# Mutating a minibinder against a Clostridium methyltransferase domain-containing protein

Target sequence: MKEEYNPFLKTALKRTKLSLPMRLLKEKNLLQGTILDFGCGNGDDCRLLQKEGFNIFRYDKYNPVYKEDRLLQNHYDTLTCNYVFNVMDNLEEHYQLIEMLKKLSNNVYIAVRSDIKAKQNNWVFDEHSQGYWTSKGSFQRFYNNIVCDILFQSQGNIEYIHNGNDFKLFKLT

Starting binder sequence: MELTKEEKEKIRENMETLASYAKYFARKGKKKIEEAKKSGPEGREEKIKEIEEIVRGLKVIVEKANEVAEKLK

Co-folded model of the target and the binder:
């Protein structure tokens, strides 16, 4: 039996606070109308925002609880995709995901990790995936402004909401 | 005017990133061309789309290289 890499099998613990990207979007009043949180993981952000009255739905291809493909047949006023692209080792799927997200919403917000720790941890660079395999066998790609331009601006226009060395949050149109 | 040590290091890092992605897209392009040579008419539309993805990536690389060249004037 052939094992396939699934970046979401290493599930995070249940959270009691919004993720930083989602909190920033909320604080800036950018979470409007019907919202889809794509790549929701355990769904903590969606659960917390629903308690505040947001009309938000959650989807995750790799979490059976939230793999409701029917949600991908709708169009949403806002779409969030936080820390999904960082763990995608297949750049063809990376491109295809961007195209799908743009079909699902005219207001797409993406968060990616930017902090570069690969040199300090001796992780192995994979030029086929343009990222690093960690010692635990997971994949990570880190996005500085050039990588964002190459992998996102080729398919749209980037408008940064947060452009830090730790993470970037941007609208892709 | 002279570039600072920090500016030179950032330029070097950006050029290494551009070179790495240029090599990646060139390799993917060569692979897709070989696959297209084996495809029948039914498979050509998918291969054309894949080649178009590669071309778009290369265009961004060219644009960024030109932006760096302008900043060095």
């Amino acid at each position: 039996m052939k094992e396939e890499y699934n970046p979401f099998l290493k599930t995070a613990l249940k959270r009691t606070k919004l993720s930083l990207p989602m909190r920033l979007l909320k604080e800036k009043n950018l979470l409007q109308g019907t919202i889809l949180d794509f790549g929701c993981g355990n769904g903590d952000d969606c659960r917390l925002l629903q308690k505040e009255g947001f009309n938000i739905f959650r989807y995750d291809k790799y979490n059976p609880v939230y793999k409701e493909d029917r949600l991908l047949q709708n169009h949403y006023d806002t779409l969030t995709c936080n820390y999904v692209f960082n763990v995608m080792d297949n750049l063809e799927e990376h491109y295809q995901l961007i195209e799908m997200l743009k079909k699902l919403s005219n207001n797409v917000y993406i968060a990616v990790r930017s902090d570069i720790k690969a040199k300090q941890n001796n992780w192995v660079f994979d030029e086929h995936s343009q990222g690093y395999w960690t010692s635990k066998g997971s994949f990570q790609r880190f996005y500085n402004n050039i990588v964002c331009d190459i992998l996102f601006q080729s398919q749209g226009n980037i408008e940064y909401i947060h452009n830090g060395n730790d993470f970037k949050l941007f609208k892709l149109t | 005017m002279e570039l600072t040590k920090e500016e030179k290091e950032k330029i070097r890092e950006n050029m290494e990133t551009l070179a790495s992605y240029a090599k990646y897209f060139a390799r993917k392009g060569k692979k897709k061309i070989e696959e297209a040579k084996k495809s029948g008419p039914e498979g050509r539309e998918e291969k054309i789309k894949e080649i178009e993805e590669i071309v778009r990536g290369l265009k961004v690389i060219v644009e960024k290289a030109n932006e760096v060249a302008e900043k060095l004037k």

All structures and binding effects described here came from computation, not from measurement.

## p.Glu53Arg

The first candidate carried p.Glu53Arg, and the predicted outcome for binding was essentially no change. Glu53, on the binder's second helix, had rested against target Tyr95, whereas arginine found no lasting partner. Binder Leu18 also lost contact with target Ile146. Neither loss appeared costly, and the starting design remained the baseline.

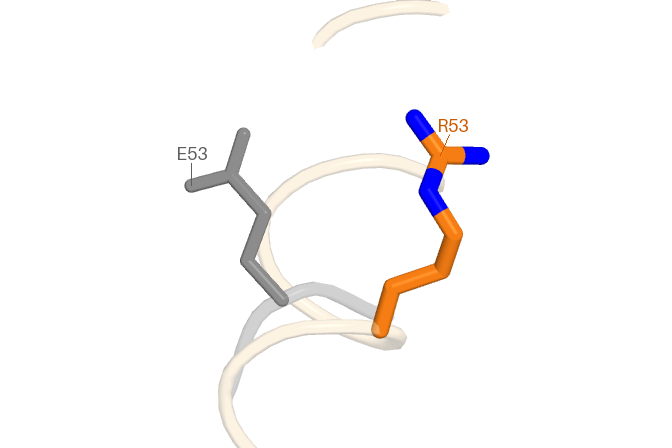
Close-up of p.Glu53Arg with the old binder laid onto the new pose (old side chain gray, new orange; target residues are blue in close-ups, but none lies near enough to be drawn here). Only one of the repeated predictions is pictured each time, with dashes for its possible hydrogen bonds; the text follows the consensus of the predictions, so the two can differ.

## p.Asn14Phe/p.Ser20Arg

When tested, p.Asn14Phe/p.Ser20Arg was predicted to come out far behind the baseline. On the first helix, Asn14 had lain against target Ile146 and Ser20 had hydrogen-bonded to target Gln130. The candidate could not be placed reliably on the target. Either larger side chain may have crowded the interface, and both were dropped.

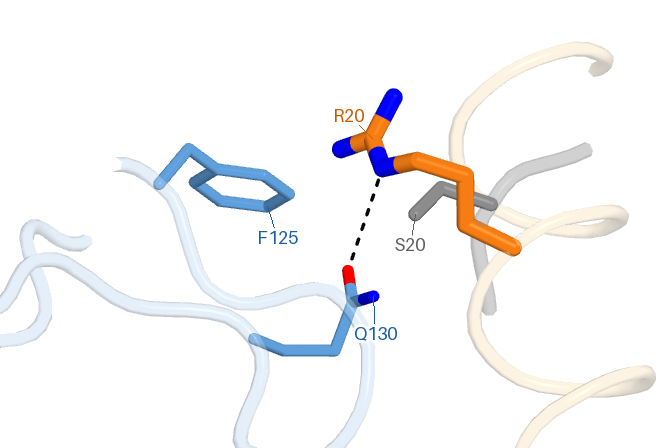
Close-up of p.Ser20Arg with target Phe125 and Gln130.

## p.Thr17Ile

Introducing p.Thr17Ile raised the binder's predicted affinity. Thr17, on the first helix, had only grazed target Ile146 and Val147. Isoleucine grazed them too, along with Asn144. The contacts explained little, though replacing a hydroxyl with hydrocarbon plausibly suited these nonpolar neighbors. This candidate became the baseline.

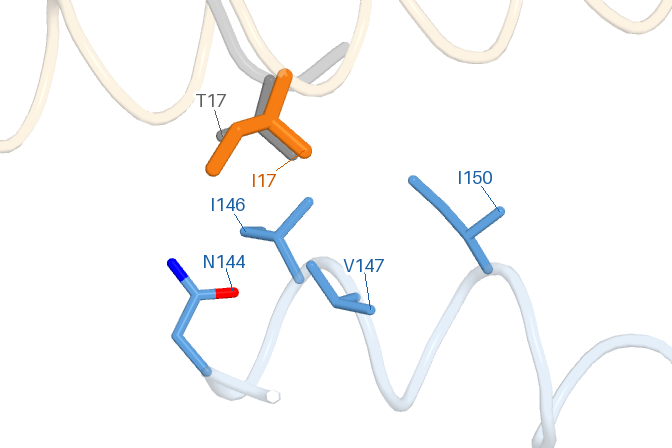
Close-up of p.Thr17Ile with target Asn144, Ile146, Val147 and Ile150.

## p.Glu13Arg/p.Leu18Phe/p.Lys23Phe

In simulations, the p.Glu13Arg/p.Leu18Phe/p.Lys23Phe candidate was predicted to bind far less favorably than the baseline. Glu13 had formed a salt bridge with target Lys119, Leu18 had contacted target Ile146, and Lys23 had lacked a stable partner. No dependable binding pose emerged. Arginine might have repelled Lys119, or phenylalanine might have been too bulky beside Ile146, but the causes could not be separated. None of the mutations was kept.

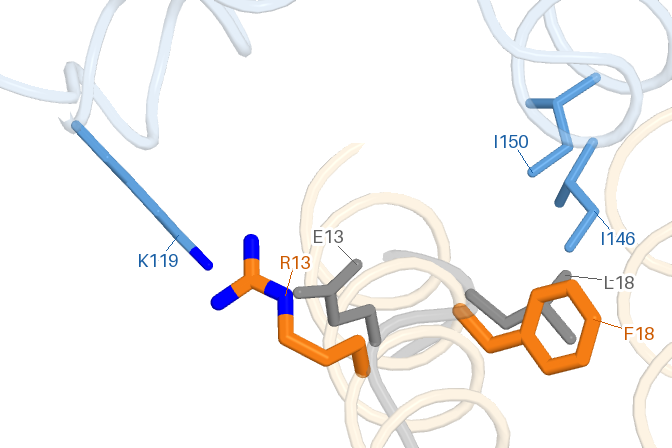
Close-up of p.Leu18Phe and p.Glu13Arg with target Lys119, Ile146 and Ile150.

## p.Asn14Leu/p.Tyr21Arg/p.Lys23Phe

With p.Asn14Leu/p.Tyr21Arg/p.Lys23Phe, predicted binding went down sharply. Asn14 had touched target Ile146 and hydrogen-bonded to Asn144, while Lys23 had been free. Binder Tyr21 had nestled among target Gln130, Val147, Ile150 and Leu151. The candidate's placement was uncertain, leaving no new contacts to interpret. A charge in that largely hydrophobic site was a plausible cause, though it was not tested alone. The baseline stood.

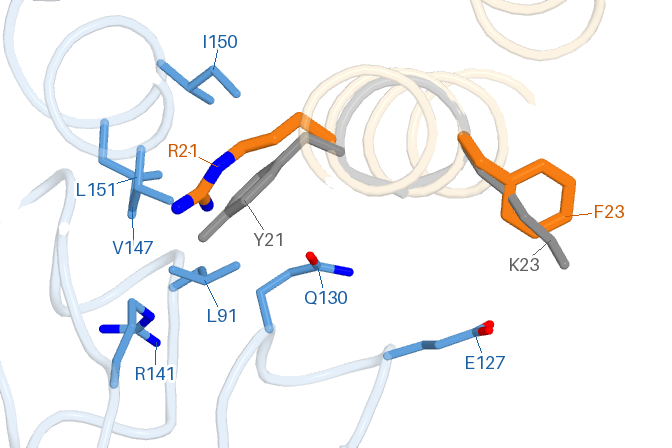
Close-up of p.Tyr21Arg and p.Lys23Phe, laid onto the earlier design's pose, with target Leu91, Glu127, Gln130, Arg141, Val147, Ile150 and Leu151.

## p.Ser20Lys/p.Lys23Phe/p.Arg27Ile

Carrying p.Ser20Lys/p.Lys23Phe/p.Arg27Ile, the binder formed a weaker modelled interaction than the baseline did. Lys20 leaned on target Phe125 in place of serine's hydrogen bond to Gln130. Phe23 stayed unengaged, and Ile27 lost arginine's glancing contact with target His128. Binder Ile17, Val60 and Ile61 gained packing against the target helix bearing Val147, Asp149 and Ile150, evidently without making up the difference. The candidate was set aside.

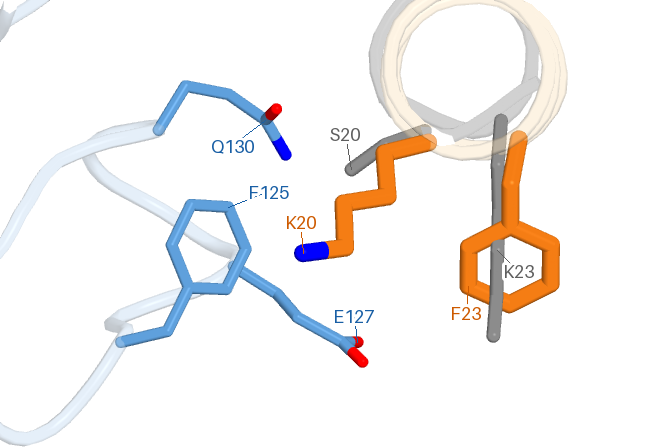
Close-up of p.Ser20Lys and p.Lys23Phe with target Phe125, Glu127 and Gln130.

## p.Asn14Asp/p.Lys28Arg/p.Pro41Ala

The next candidate carried p.Asn14Asp/p.Lys28Arg/p.Pro41Ala, and the computed outcome was little change in binding. Asp14, nearly the same shape as asparagine, preserved the hydrogen bond to target Asn144 and the contact with Ile146. Arg28 only brushed target Glu92, where lysine had made a salt bridge. Position 41 stayed clear of the target. The baseline was retained.

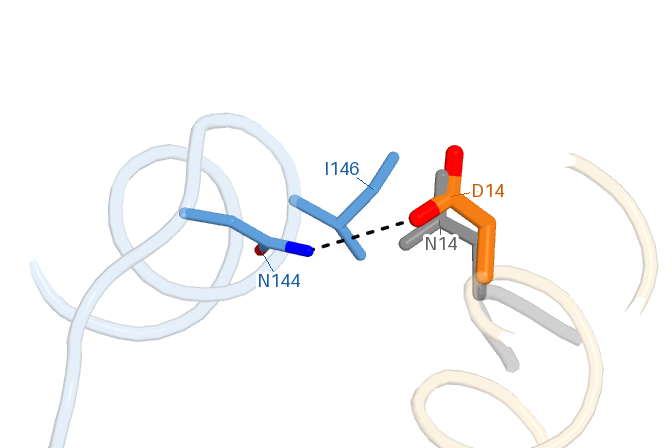
Close-up of p.Asn14Asp with target Asn144 and Ile146.

## p.Ile17Gln

On testing, p.Ile17Gln fell behind the baseline in predicted binding. Glutamine packed against target Val147, which isoleucine had only skimmed, but binder Phe25 lost its contact with target Ile150. Both polar residues tried here, threonine and glutamine, had now trailed isoleucine, suggesting that nonpolar character mattered more than closer contact. Ile17 stayed.

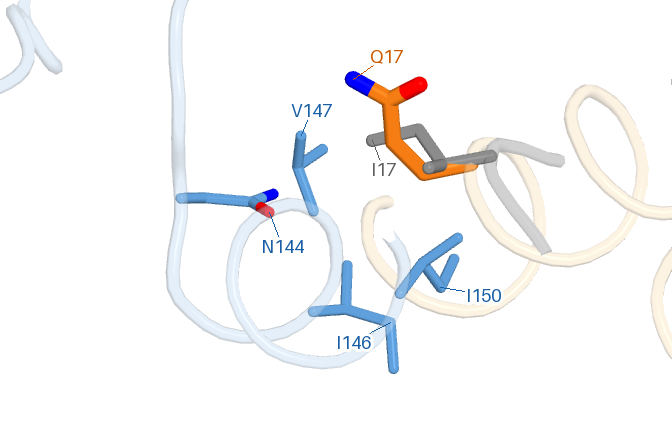
Close-up of p.Ile17Gln with target Asn144, Ile146, Val147 and Ile150.

## p.Asn14Asp/p.Tyr24Ile

Introducing p.Asn14Asp/p.Tyr24Ile increased the expected affinity. Asp14 still touched target Ile146 but lacked the hydrogen bond to Asn144. On the same helix, Tyr24 had contacted target Leu91, whereas the smaller isoleucine settled against Gln130. Binder Ser20 lost its hydrogen bond to Gln130, while binder Leu18, Glu53 and Val60 gained contacts with target Ile150, Tyr95 and Ser154, respectively.

Removing the ring may have let the helices seat differently. Asp14 had already appeared in a neutral candidate, which pointed toward position 24 without isolating it. Both mutations entered the baseline.

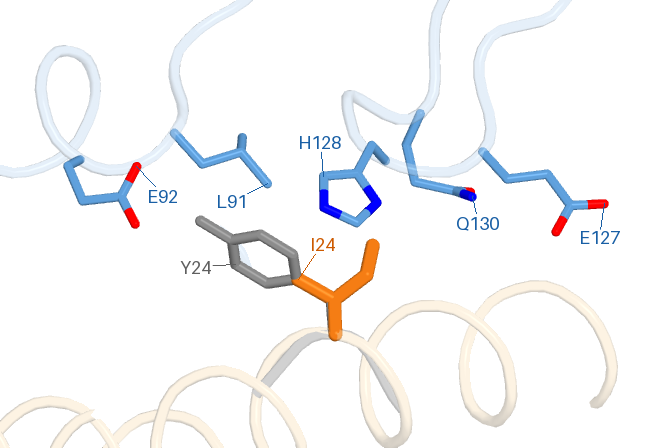
Close-up of p.Tyr24Ile with target Leu91, Glu92, Glu127, His128 and Gln130.

## p.Ile24Thr/p.Arg27Trp/p.Gly29Ala

In simulations of the complex, p.Ile24Thr/p.Arg27Trp/p.Gly29Ala was predicted to bind more favorably than the baseline. Ile24 had simply rested on target Gln130. Threonine kept that contact, added one with His128, and hydrogen-bonded to Gln130 and the backbone of Glu127. Trp27 lay against target His128, where arginine had held no steady contact, and binder Ser20 regained hydrogen bonding to Gln130, now through backbone as well.

A small hydroxyl-bearing side chain seemed well suited to this polar loop and strand. Ala29, like glycine, did not engage the target, though alanine generally stabilizes helices. No mutation could be credited alone, and all three were carried forward.

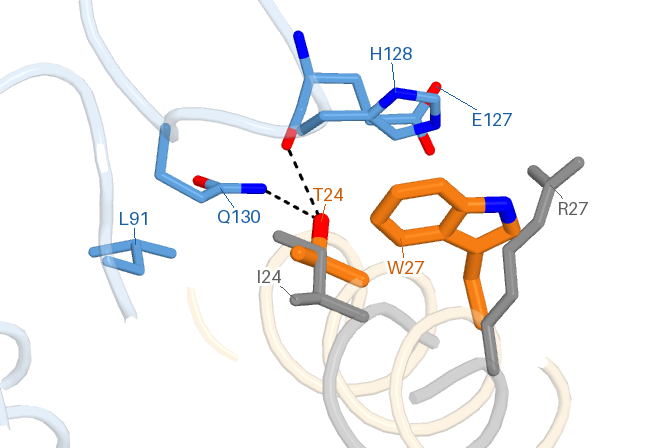
Close-up of p.Ile24Thr and p.Arg27Trp with target Leu91, Glu127, His128 and Gln130.

## p.Lys23Tyr/p.Thr24Leu/p.Lys64Arg

With p.Lys23Tyr/p.Thr24Leu/p.Lys64Arg, computed binding went down. Tyr23 gave up the salt bridge that lysine had by now formed with target Glu127. Leu24 touched His128 but, lacking a hydroxyl, lost threonine's hydrogen bonds. Binder Ser20 also lost its backbone bond to Gln130, and binder Arg56 and Val60 lost contacts with target Tyr95 and Gln153.

On the second helix, Arg64 kept the salt bridge to target Asp149, reached Ile146 and hydrogen-bonded to Gln153. The polar losses around Glu127 and Gln130 probably outweighed these additions. The baseline was unchanged.

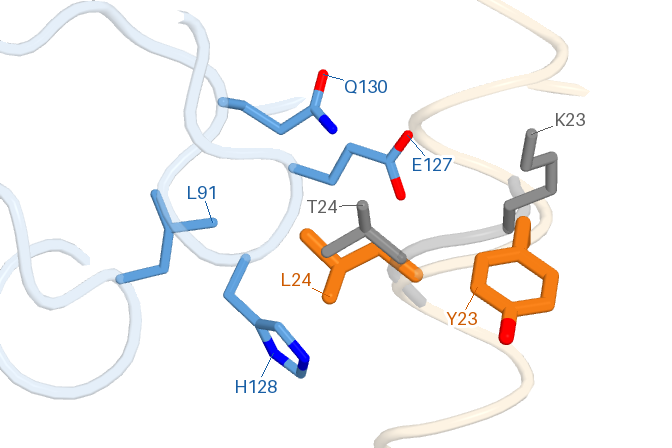
Close-up of p.Thr24Leu and p.Lys23Tyr with target Leu91, Glu127, His128 and Gln130.

## p.Tyr21Thr/p.Lys32Asn

Carrying p.Tyr21Thr/p.Lys32Asn, the binder was predicted to interact far more weakly than the baseline. Thr21 hydrogen-bonded to target Gln130 and touched Ile150, but no longer reached Val147 or Leu151. Asn32 barely met target Glu92, losing lysine's salt bridge. Contacts shifted elsewhere too, including a gained salt bridge between binder Glu13 and target Lys119 and the loss of Ser20's backbone bond to Gln130.

Both candidates lacking Tyr21 had fared very poorly, suggesting that its ring was needed to fill the hydrophobic site, although each carried other mutations. This one was discarded.

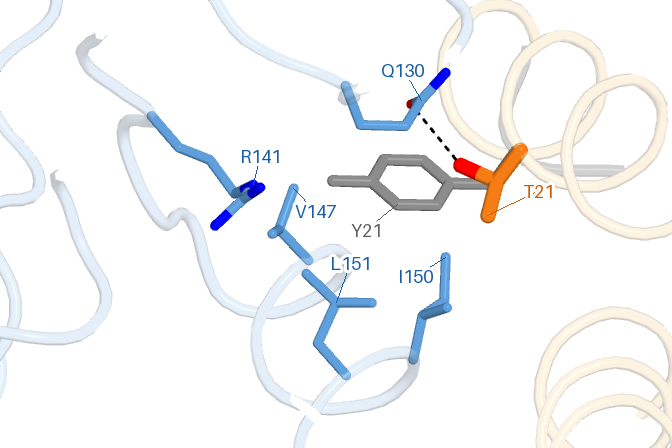
Close-up of p.Tyr21Thr with target Gln130, Arg141, Val147, Ile150 and Leu151.

## p.Arg56Leu

The mutation p.Arg56Leu was made, and the predicted outcome was about the same binding. Arg56, on the second helix, had hydrogen-bonded to target Tyr95, while leucine merely brushed Ser154. That bond apparently contributed little, perhaps because water could replace it. The baseline kept arginine.

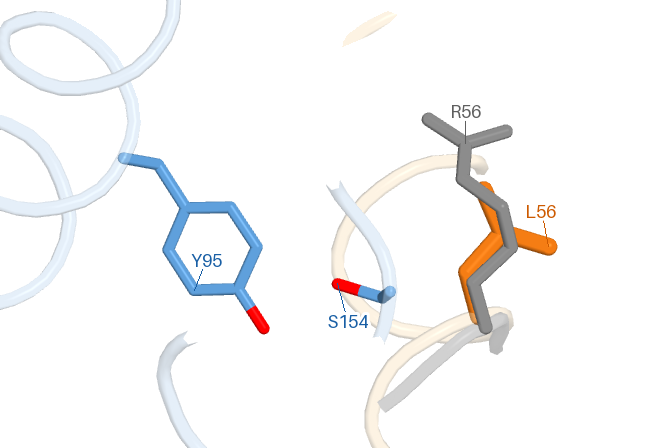
Close-up of p.Arg56Leu with target Tyr95 and Ser154.

## p.Ser20Asn/p.Thr24Leu/p.Lys64Pro

When modelled, p.Ser20Asn/p.Thr24Leu/p.Lys64Pro came out far behind the baseline. Asn20 only skimmed target Phe125 and Gln130, and Leu24 contacted just His128, so the hydrogen bonds of both positions disappeared. Binder Lys23 also lost its salt bridge to target Glu127. Pro64 abandoned the salt bridge to target Asp149 and may have distorted the second helix, since proline has no backbone amide hydrogen.

Binder Asp14 and Ile17 gained contacts with target Asn144 and Val147, apparently too little to offset such widespread losses. The mutations were dropped.

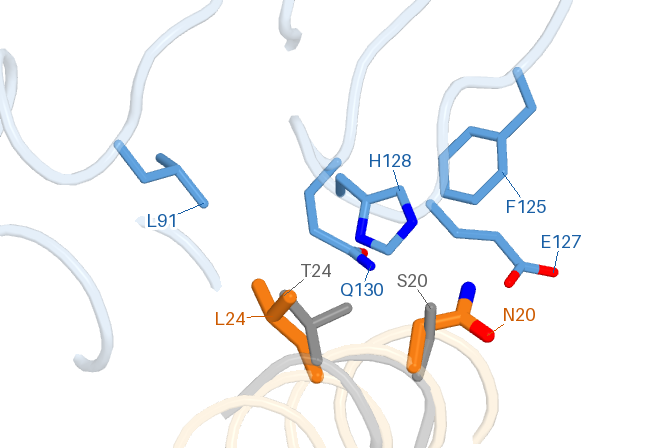
Close-up of p.Thr24Leu and p.Ser20Asn with target Leu91, Phe125, Glu127, His128 and Gln130.

## p.Val60Trp

Introducing p.Val60Trp lowered the predicted affinity. Val60, on the second helix, had fitted against target Asp149, Gln153 and Ser154, whereas tryptophan touched only Asp149. Binder Arg56 also lost its bond to target Tyr95, but that bond had already appeared dispensable. More likely, the large ring could not sit where compact valine had. Val60 was retained.

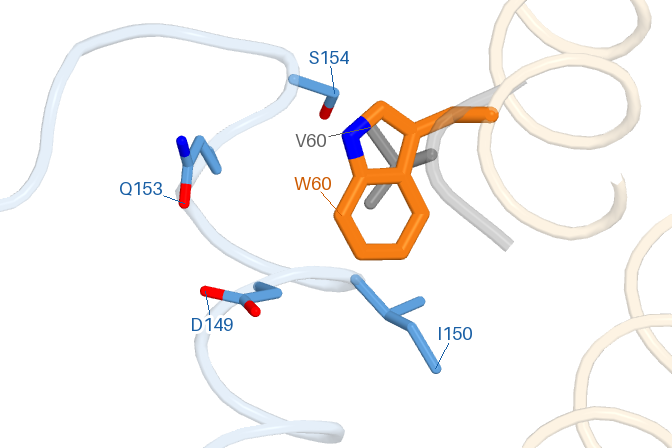
Close-up of p.Val60Trp with target Asp149, Ile150, Gln153 and Ser154.

## The best design

The best design differed from the start by p.Asn14Asp/p.Thr17Ile/p.Tyr24Thr/p.Arg27Trp/p.Gly29Ala. It was predicted to bind far better than the starting binder, with a confidently modelled interface.

Final binder sequence: MELTKEEKEKIREDMEILASYAKTFAWKAKKKIEEAKKSGPEGREEKIKEIEEIVRGLKVIVEKANEVAEKLK

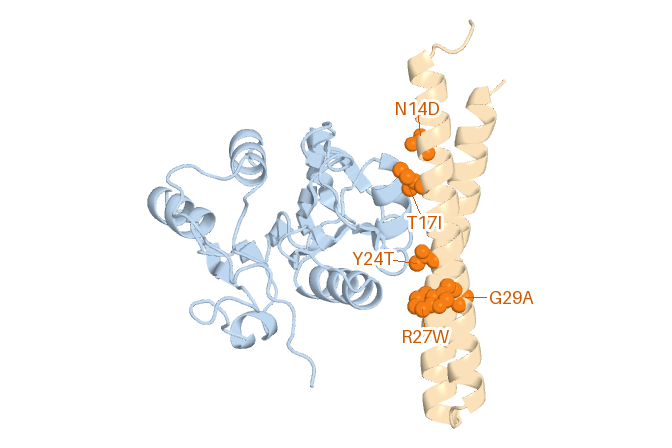
The whole final complex, with the target pale blue, the binder pale orange and side chains that differ from the start as orange spheres.

## What the predictions favored for this target

The predictions favored hydrophobic cover for the target helix bearing Ile146, Val147, Ile150 and Leu151. Binder Tyr21 supplied a large ring there, supported by Leu18, Phe25 and Ile61, and position 17 did best with nonpolar isoleucine. Beside target Glu127, His128 and Gln130, the favored design placed small hydroxyl side chains at binder positions 20 and 24 and an aromatic ring at 27. It also held compact Val60 near target Asp149, and paired Lys23, Lys32 and Lys64 with target Glu127, Glu92 and Asp149, respectively. Contacts from binder positions 53 and 56 to target Tyr95 seemed optional.

The clearest things to avoid, each tested alone, were glutamine at 17 and tryptophan at 60. Evidence from combined mutations also argued against replacing Tyr21, enlarging Ser20, using leucine at 24, placing bulky hydrophobic residues at 14, or putting proline into the helix at 64.